# Substitutions in a nanobody against a thioredoxin domain-containing protein

The target is a thioredoxin domain-containing protein from leotiomyceta.

Target sequence: MEEISDFPQYLKASNADGTHILEATAPWCSQCKAIAPFVEKLTKKYPEARFYNYNTDTALQIAQELGANQMPTFHIFKDGELKDSITGAHGKKLEEAVAKNYDGRVEDVE

Starting nanobody, numbered sequentially along its chain: QVQLVESGGGLVQAGGSLRLSCAASGFTNDDHRMNWFRRAPGKEREFVAAIQWASGEAFYTDSVQGRFTISRDHAKNTVSLQMNSLRPEDTAVYYCAASVWVGTLFIAYWGQGTRVTVSA

Modelled complex:
């Protein structure tokens, strides 16, 4: 999982070809820690998707752009378009949103 | 719907300057961002510059900071990229792109590209 911290990095990630998932996090976010193992499984199950996080306390322009006022929040981009967002540590909803916007190889990682 | 047409590409010597223009039409509101991306031979598309249409706030990738300037003209519905101090590594097809908010989602529109070649 790649950390991004400024607006040019956000623009590069969110406009890239393919599926890109941006997670709003913070070091103090307990729900972010709780969902982290599930997100790690998703990175292995959907290996052609790219997963990023940013610290909402320091990456202020990214947080403002995406309206990330609750953590975790996941934004799913496909080929430069924002397709969906998932607020809260809802692993199943997150996976459904990723799968809906992913046309790569799916690995079996039960 | 939204249409983007780039112009101004060409061949220029290293150290030279070139101005790209993007004519934009079909927007229904000011809630969008205009971008320039480029694709060099054998490379992935990369972000170059962006400007928020309403506020005029501009952003640049590190490699062009201080050399390139993005600007917008509300009256002509154009966005421009002034490229100074050009280097051979700036050689690429440059794409104008728009990111448009539609509710809580946004859609991207792309132009056809204009080629810039910088000779040593």
């Amino acid at each position: 999982m790649e950390e991004i911290s400024d607006f040019p990095q956000y623009l590069k990630a969110s406009n890239a070809d393919g599926t890109h998932i941006l997670e709003a996090t913070a070091p103090w976010c307990s729900q972010c820690k709780a969902i982290a193992p599930f997100v790690e499984k998703l990175t292995k199950k959907y290996p052609e998707a790219r997963f990023y996080n940013y610290n909402t306390d320091t990456a202020l322009q990214i947080a403002q752009e995406l309206g990330a006022n609750q953590m975790p929040t996941f934004h799913i981009f496909k080929d430069g378009e924002l397709k969906d967002s998932i607020t809260g540590a809802h692993g199943k909803k997150l996976e459904e949103a990723v799968a809906k916007n992913y046309d790569g190889r799916v690995e079996d990682v039960e | 719907q939204v249409q983007l047409v780039e112009s101004g590409g060409g061949l220029v010597q290293a150290g030279g300057s070139l101005r790209l223009s993007c004519a934009a039409s079909g927007f229904t509101n000011d809630d969008h961002r205009m971008n320039w991306f480029r694709r060099a031979p054998g490379k992935e598309r990369e972000f170059v510059a962006a400007i928020q249409w309403a506020s005029g706030e501009a952003f640049y990738t590190d490699s062009v900071q201080g050399r390139f300037t993005i600007s917008r003209d509300h009256a002509k519905n154009t966005v421009s990229l002034q490229m100074n101090s050009l280097r051979p590594e700036d050689t690429a097809v440059y794409y104008c792109a728009a990111s448009v908010w539609v509710g809580t989602l946004f859609i991207a529109y792309w132009g056809q590209g204009t080629r810039v070649t910088v000779s040593a």

Every structure and effect described here is computed, and none has been confirmed by experiment.

## A50D

The predicted effect of A50D on binding is negative. Binder A50, in CDR2, makes only light contact with target L11, and the aspartate candidate cannot be placed reliably on the target. A charged group is probably hard to accommodate beside this hydrophobic residue. The starting design is retained.

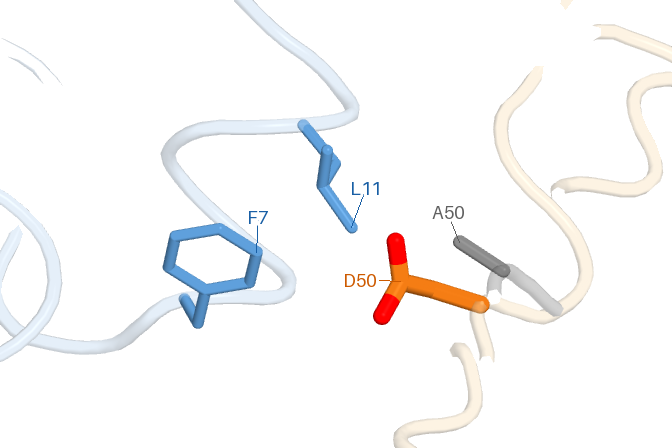
A50D near target F7 and L11, with the old side chain in gray, the new one in orange and target residues in blue. These views use one predicted model apiece and draw its polar contacts as dashes; only those that persist from model to model count as bonds in the text.

## E57R

E57R greatly reduces predicted target engagement relative to the starting design. Binder E57, in CDR2, forms a hydrogen bond with target Q61, whereas the arginine candidate has no dependable binding position. The longer side chain reverses the charge and replaces a hydrogen-bond acceptor with a donor, which may disrupt this pairing. E57 stays.

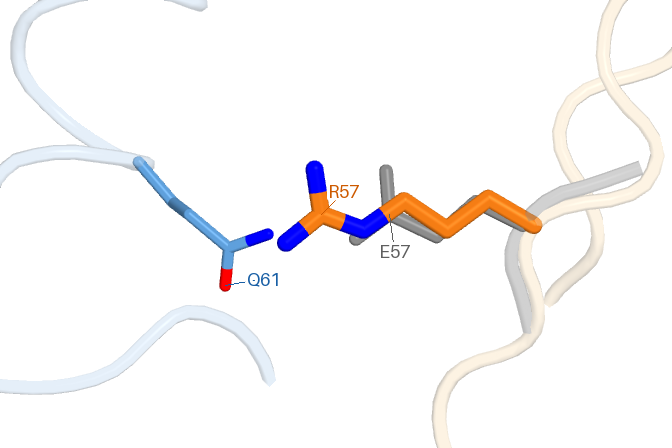
E57R laid onto the earlier design's pose, with target Q61.

## R33Y

The predicted affinity of the R33Y candidate comes out far behind that of the starting design. Binder R33, in CDR1, lies against target F7 and L11 and forms a salt bridge with target E65. With tyrosine, no convincing complex emerges. An aromatic ring offers nonpolar surface but no positive charge, so loss of the salt bridge is a plausible cause. R33 is kept.

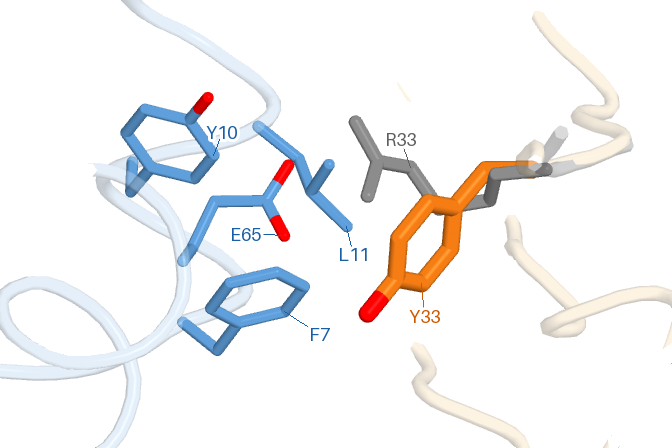
R33Y laid onto the earlier design's pose, with target F7, Y10, L11 and E65.

## S99F

The S99F candidate is expected to bind much less tightly than the starting design. Binder S99, in CDR3, grazes target N15, and phenylalanine leaves the nanobody's placement uncertain. The large ring probably needs more room than this position offers, and the substitution is dropped.

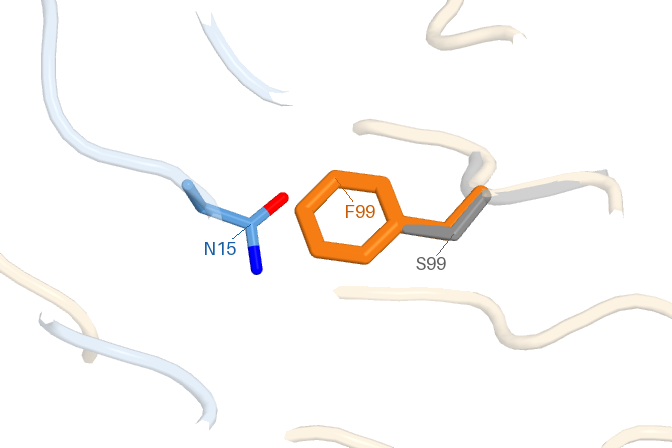
S99F laid onto the earlier design's pose, with target N15.

## I107K

The computed effect of I107K on binding is positive. This CDR3 position only brushes target E81 with either side chain, while binder L105 gains contact with target D84. Lysine forms no salt bridge, but its charge may suit the acidic surroundings better than a hydrophobic isoleucine does. This candidate becomes the best design so far.

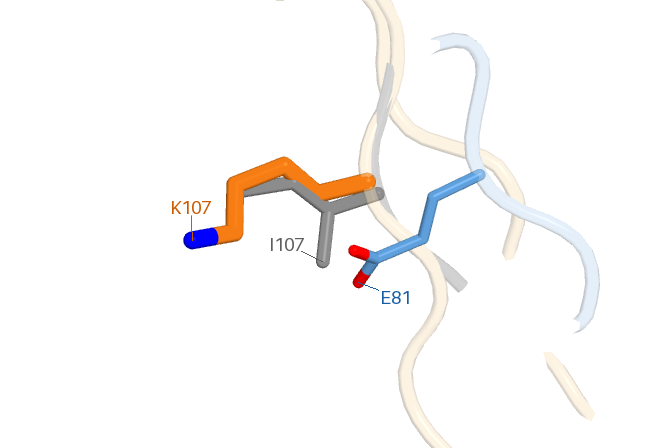
I107K beside target E81.

## S99T

S99T improves modelled target engagement relative to the best design so far. Like serine, threonine has only marginal contact with target N15. The differences lie elsewhere: binder F106 gains packing against target E65 and L66, while binder F59 loses contact with target P8 and binder W101 with target L82. The added methyl group may adjust the shape of CDR3 while fitting where phenylalanine apparently does not. S99T is carried forward with I107K.

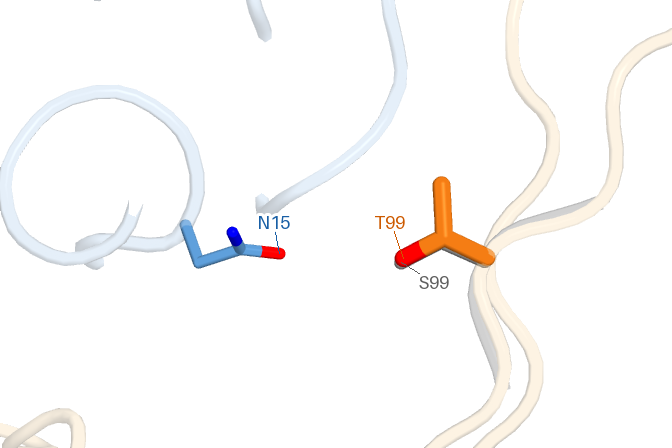
S99T beside target N15.

## N29S

In predicted affinity, the N29S candidate comes out about even with the best design so far. Neither asparagine nor serine at this CDR1 position keeps a consistent contact with the target, which probably explains why the exchange matters little. N29 is retained.

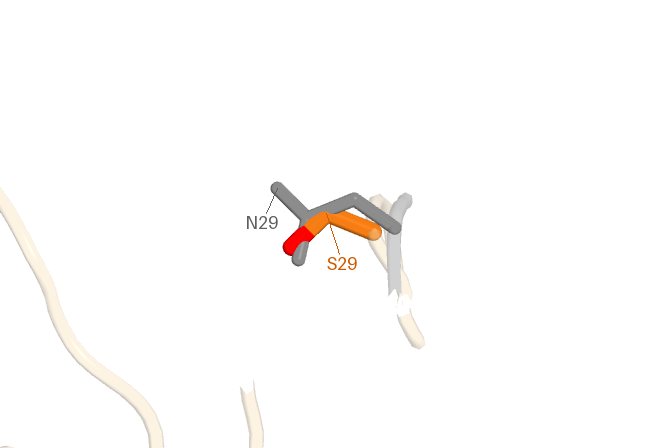
N29S, with no target residue close enough to be drawn.

## A50M

The A50M candidate is predicted to bind less tightly than the best design so far. Methionine turns alanine's light contact with target L11 into packing, and binder F106 gains contact with target E81. However, binder R33 loses its own packing against target L11. The salt bridge from binder E44 to target R50 and the hydrogen bond from binder E57 to target Q61 also disappear.

Methionine may reach the target at its neighbours' expense. Taken with A50D, this suggests that the position suits a small side chain, and alanine stays.

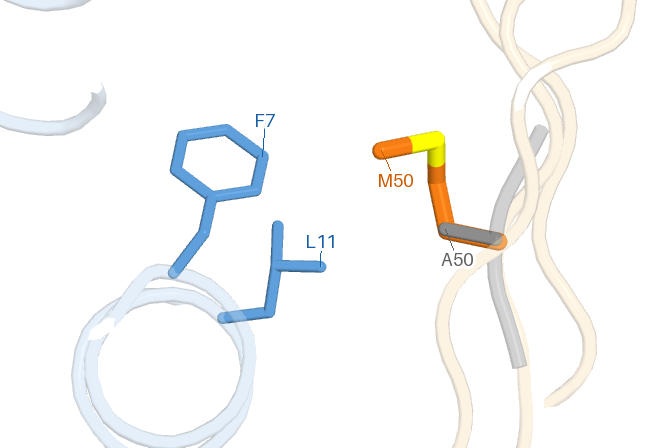
A50M near target F7 and L11.

## T104I

The predicted effect of T104I on binding is neutral. Binder T104, in CDR3, skims target L82, and isoleucine does the same. The more hydrophobic side chain finds no additional packing and is not adopted.

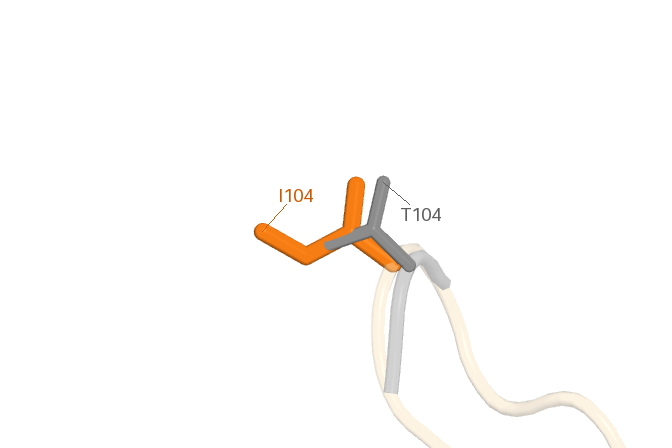
T104I, with no target residue near enough to show.

## T104S

With T104S, computed target engagement is comparable to that of the best design so far. Serine keeps the same faint contact with target L82, suggesting that threonine's methyl group contributes little here. T104 remains.

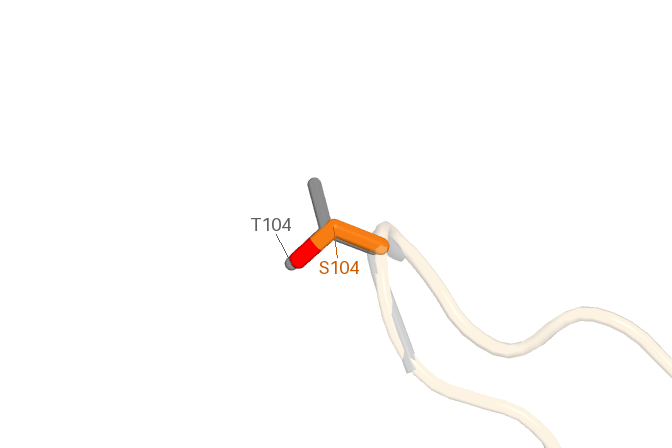
T104S, with no target residue within drawing range.

## T104Y

The modelled affinity of the T104Y candidate is roughly level with that of the best design so far. Even tyrosine only grazes target L82, and the salt bridge between binder E44 and target R50 is lost without evident cost. Tolerance of small, branched and aromatic side chains suggests that this position lies at the margin of the interface. Threonine is again kept.

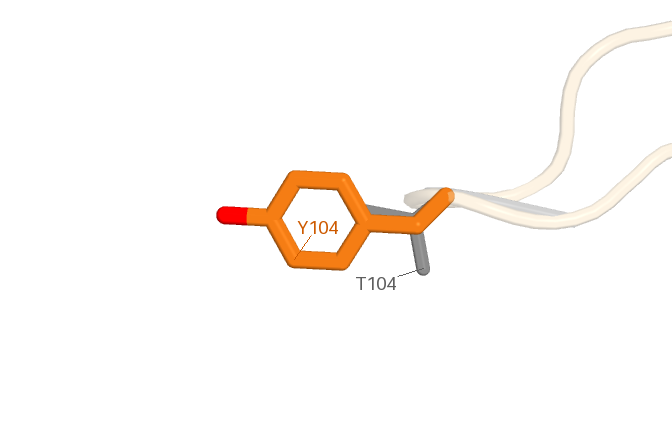
T104Y, with no target residue close enough to appear.

## W101R

The W101R candidate is expected to bind more tightly than the best design so far. Binder W101, in CDR3, rests against target E65, whereas arginine forms a hydrogen bond to that residue's backbone. Binder F59 also regains contact with target P8. A flexible, positively charged donor may suit this acidic region better than the bulky ring, although no salt bridge appears at this position. W101R is carried forward with I107K+S99T.

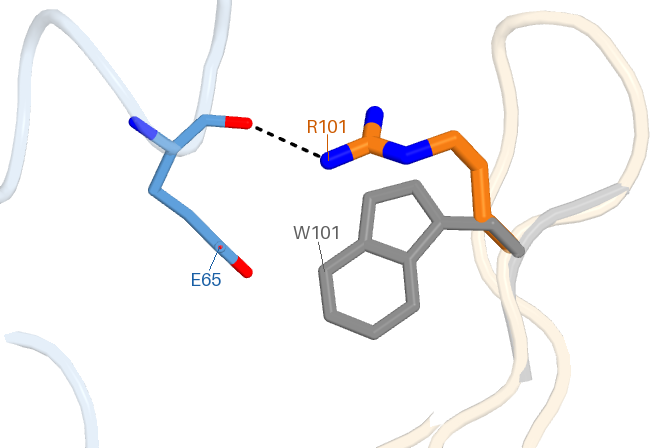
W101R beside target E65.

## K107Y

The modelled effect of K107Y on binding is neutral. Tyrosine, like lysine, makes slight contact with target E81, and binder L105 loses its packing against target L82. Because tyrosine does about as well as lysine, positive charge alone is unlikely to explain the earlier gain over isoleucine. A polar tip may be the useful shared feature, but the contacts do not settle this. K107 stays.

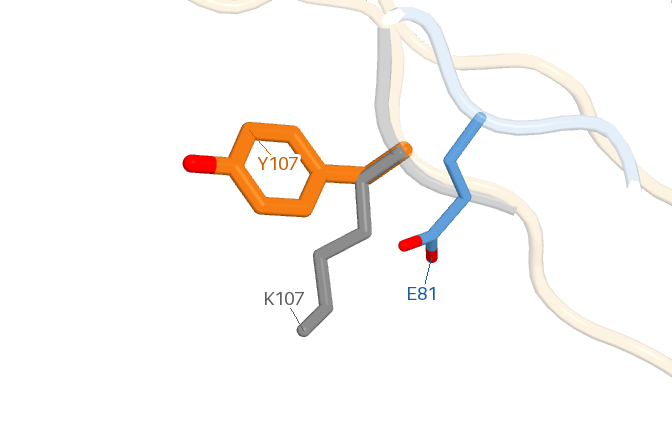
K107Y beside target E81.

## F59M

F59M reduces predicted target engagement relative to the best design so far. Binder F59, in CDR2, covers the helical target residues F7, P8 and L11, and methionine keeps only F7 and L11. Binder R45 loses its packing and backbone hydrogen bond with target D17, and binder E57 loses its bond to target Q61, although binder A108 gains contact with target G80. The broad, rigid ring may seat the nanobody better than a flexible chain does. F59 is retained.

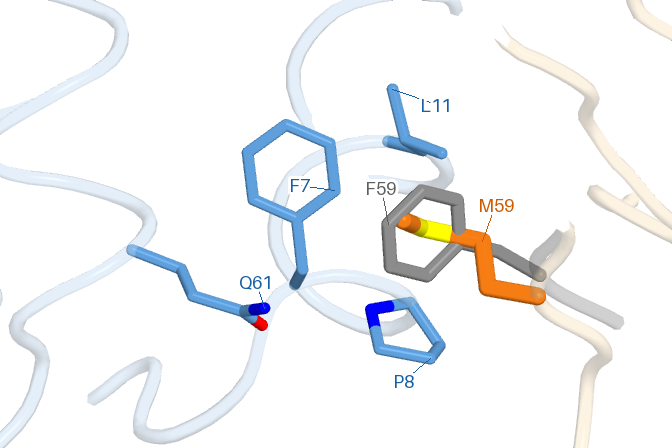
F59M with target F7, P8, L11 and Q61.

## L105E

The computed affinity of the L105E candidate falls behind that of the best design so far. Binder L105, in CDR3, lies against the target strand residues L82 and K83, while glutamate scarcely reaches either. It forms no salt bridge with target K83, and binder K107 now sits near that like-charged residue. The lost nonpolar packing is a likely cause, and leucine is kept.

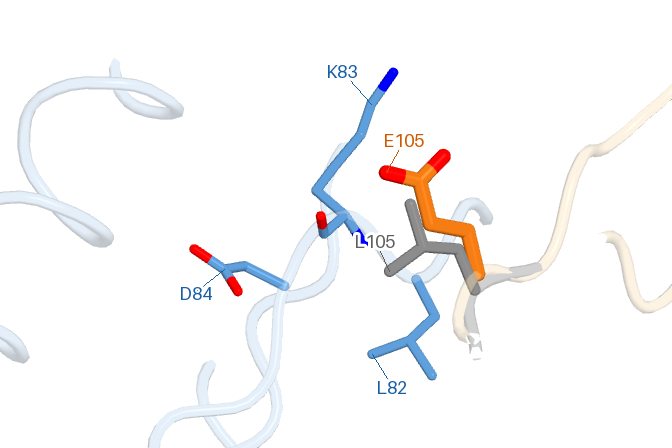
L105E with target L82, K83 and D84.

## L105Q

The L105Q candidate is predicted to bind less tightly than the best design so far. Glutamine keeps leucine's packing against target K83 and adds a hydrogen bond to its backbone, but gives up packing against target L82. Binder K107 again approaches target K83. Since an uncharged polar residue also falls short, reduced hydrophobicity explains both results better than negative charge does. L105 remains.

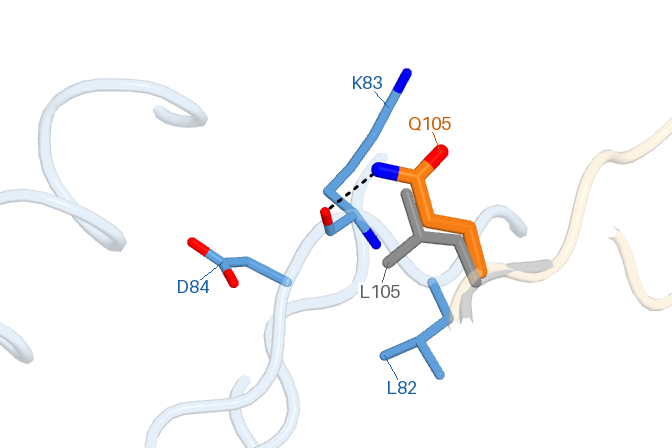
L105Q with target L82, K83 and D84.

## L105V

The expected effect of L105V on binding is neutral. Valine preserves packing against both target L82 and K83, although binder R45 loses its backbone hydrogen bond to target D17. Binder K107 lies near target K83 here too, so that repulsion alone is unlikely to account for the glutamate and glutamine results. A smaller hydrophobic residue appears sufficient but offers no advantage, and leucine stays.

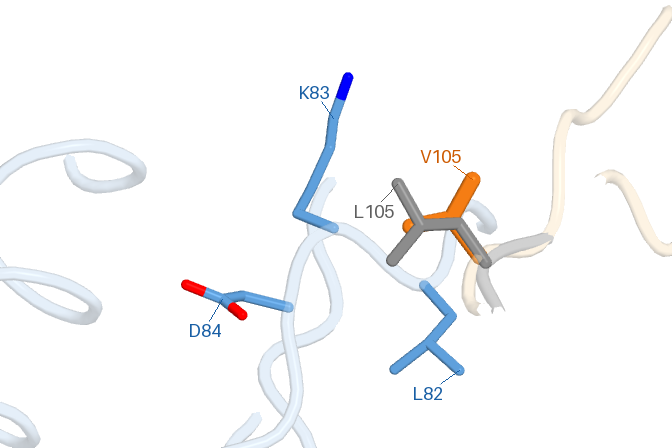
L105V with target L82, K83 and D84.

## S99T+W101R+I107K

The best design overall carries S99T+W101R+I107K, all in CDR3. Its predicted binding is far better than that of the starting nanobody, and its interface is modelled with confidence.

Final sequence: QVQLVESGGGLVQAGGSLRLSCAASGFTNDDHRMNWFRRAPGKEREFVAAIQWASGEAFYTDSVQGRFTISRDHAKNTVSLQMNSLRPEDTAVYYCAATVRVGTLFKAYWGQGTRVTVSA

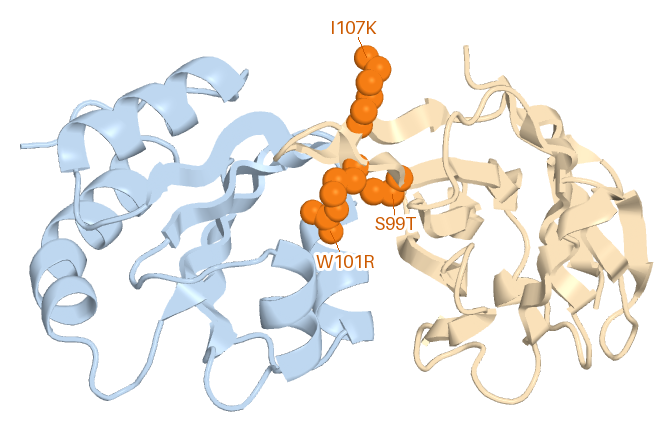
The whole final complex, with the target in pale blue, the binder in pale orange and the side chains of S99T+W101R+I107K as orange spheres.

The predictions favor a binder that covers the target's helical patch with nonpolar surface and supplies polar partners around it. Aromatic binder F59 covers target F7, P8 and L11, and framework F47 meets target L11 and K12. Binder R33 packs against the same patch while pairing with target E65, and binder E57 forms a hydrogen bond with target Q61. Framework F37, R39 and R45 engage target N15 and D17, though these positions, like F47, are untested by substitution.

Along the target strand at E81 to K83, the predictions favor leucine or valine at binder position 105, beside backbone hydrogen bonds from binder F106 and A108. Elsewhere in CDR3, they favor threonine at 99, arginine at 101 to reach the backbone of target E65, and lysine or tyrosine at 107. Binder positions 29 and 104 tolerate the substitutions tried. The changes to avoid in the binder, by these predictions, are a larger or charged residue at 50, a bulky ring at 99, a polar side chain at 105, and loss of the arginine at 33, the glutamate at 57 or the aromatic ring at 59.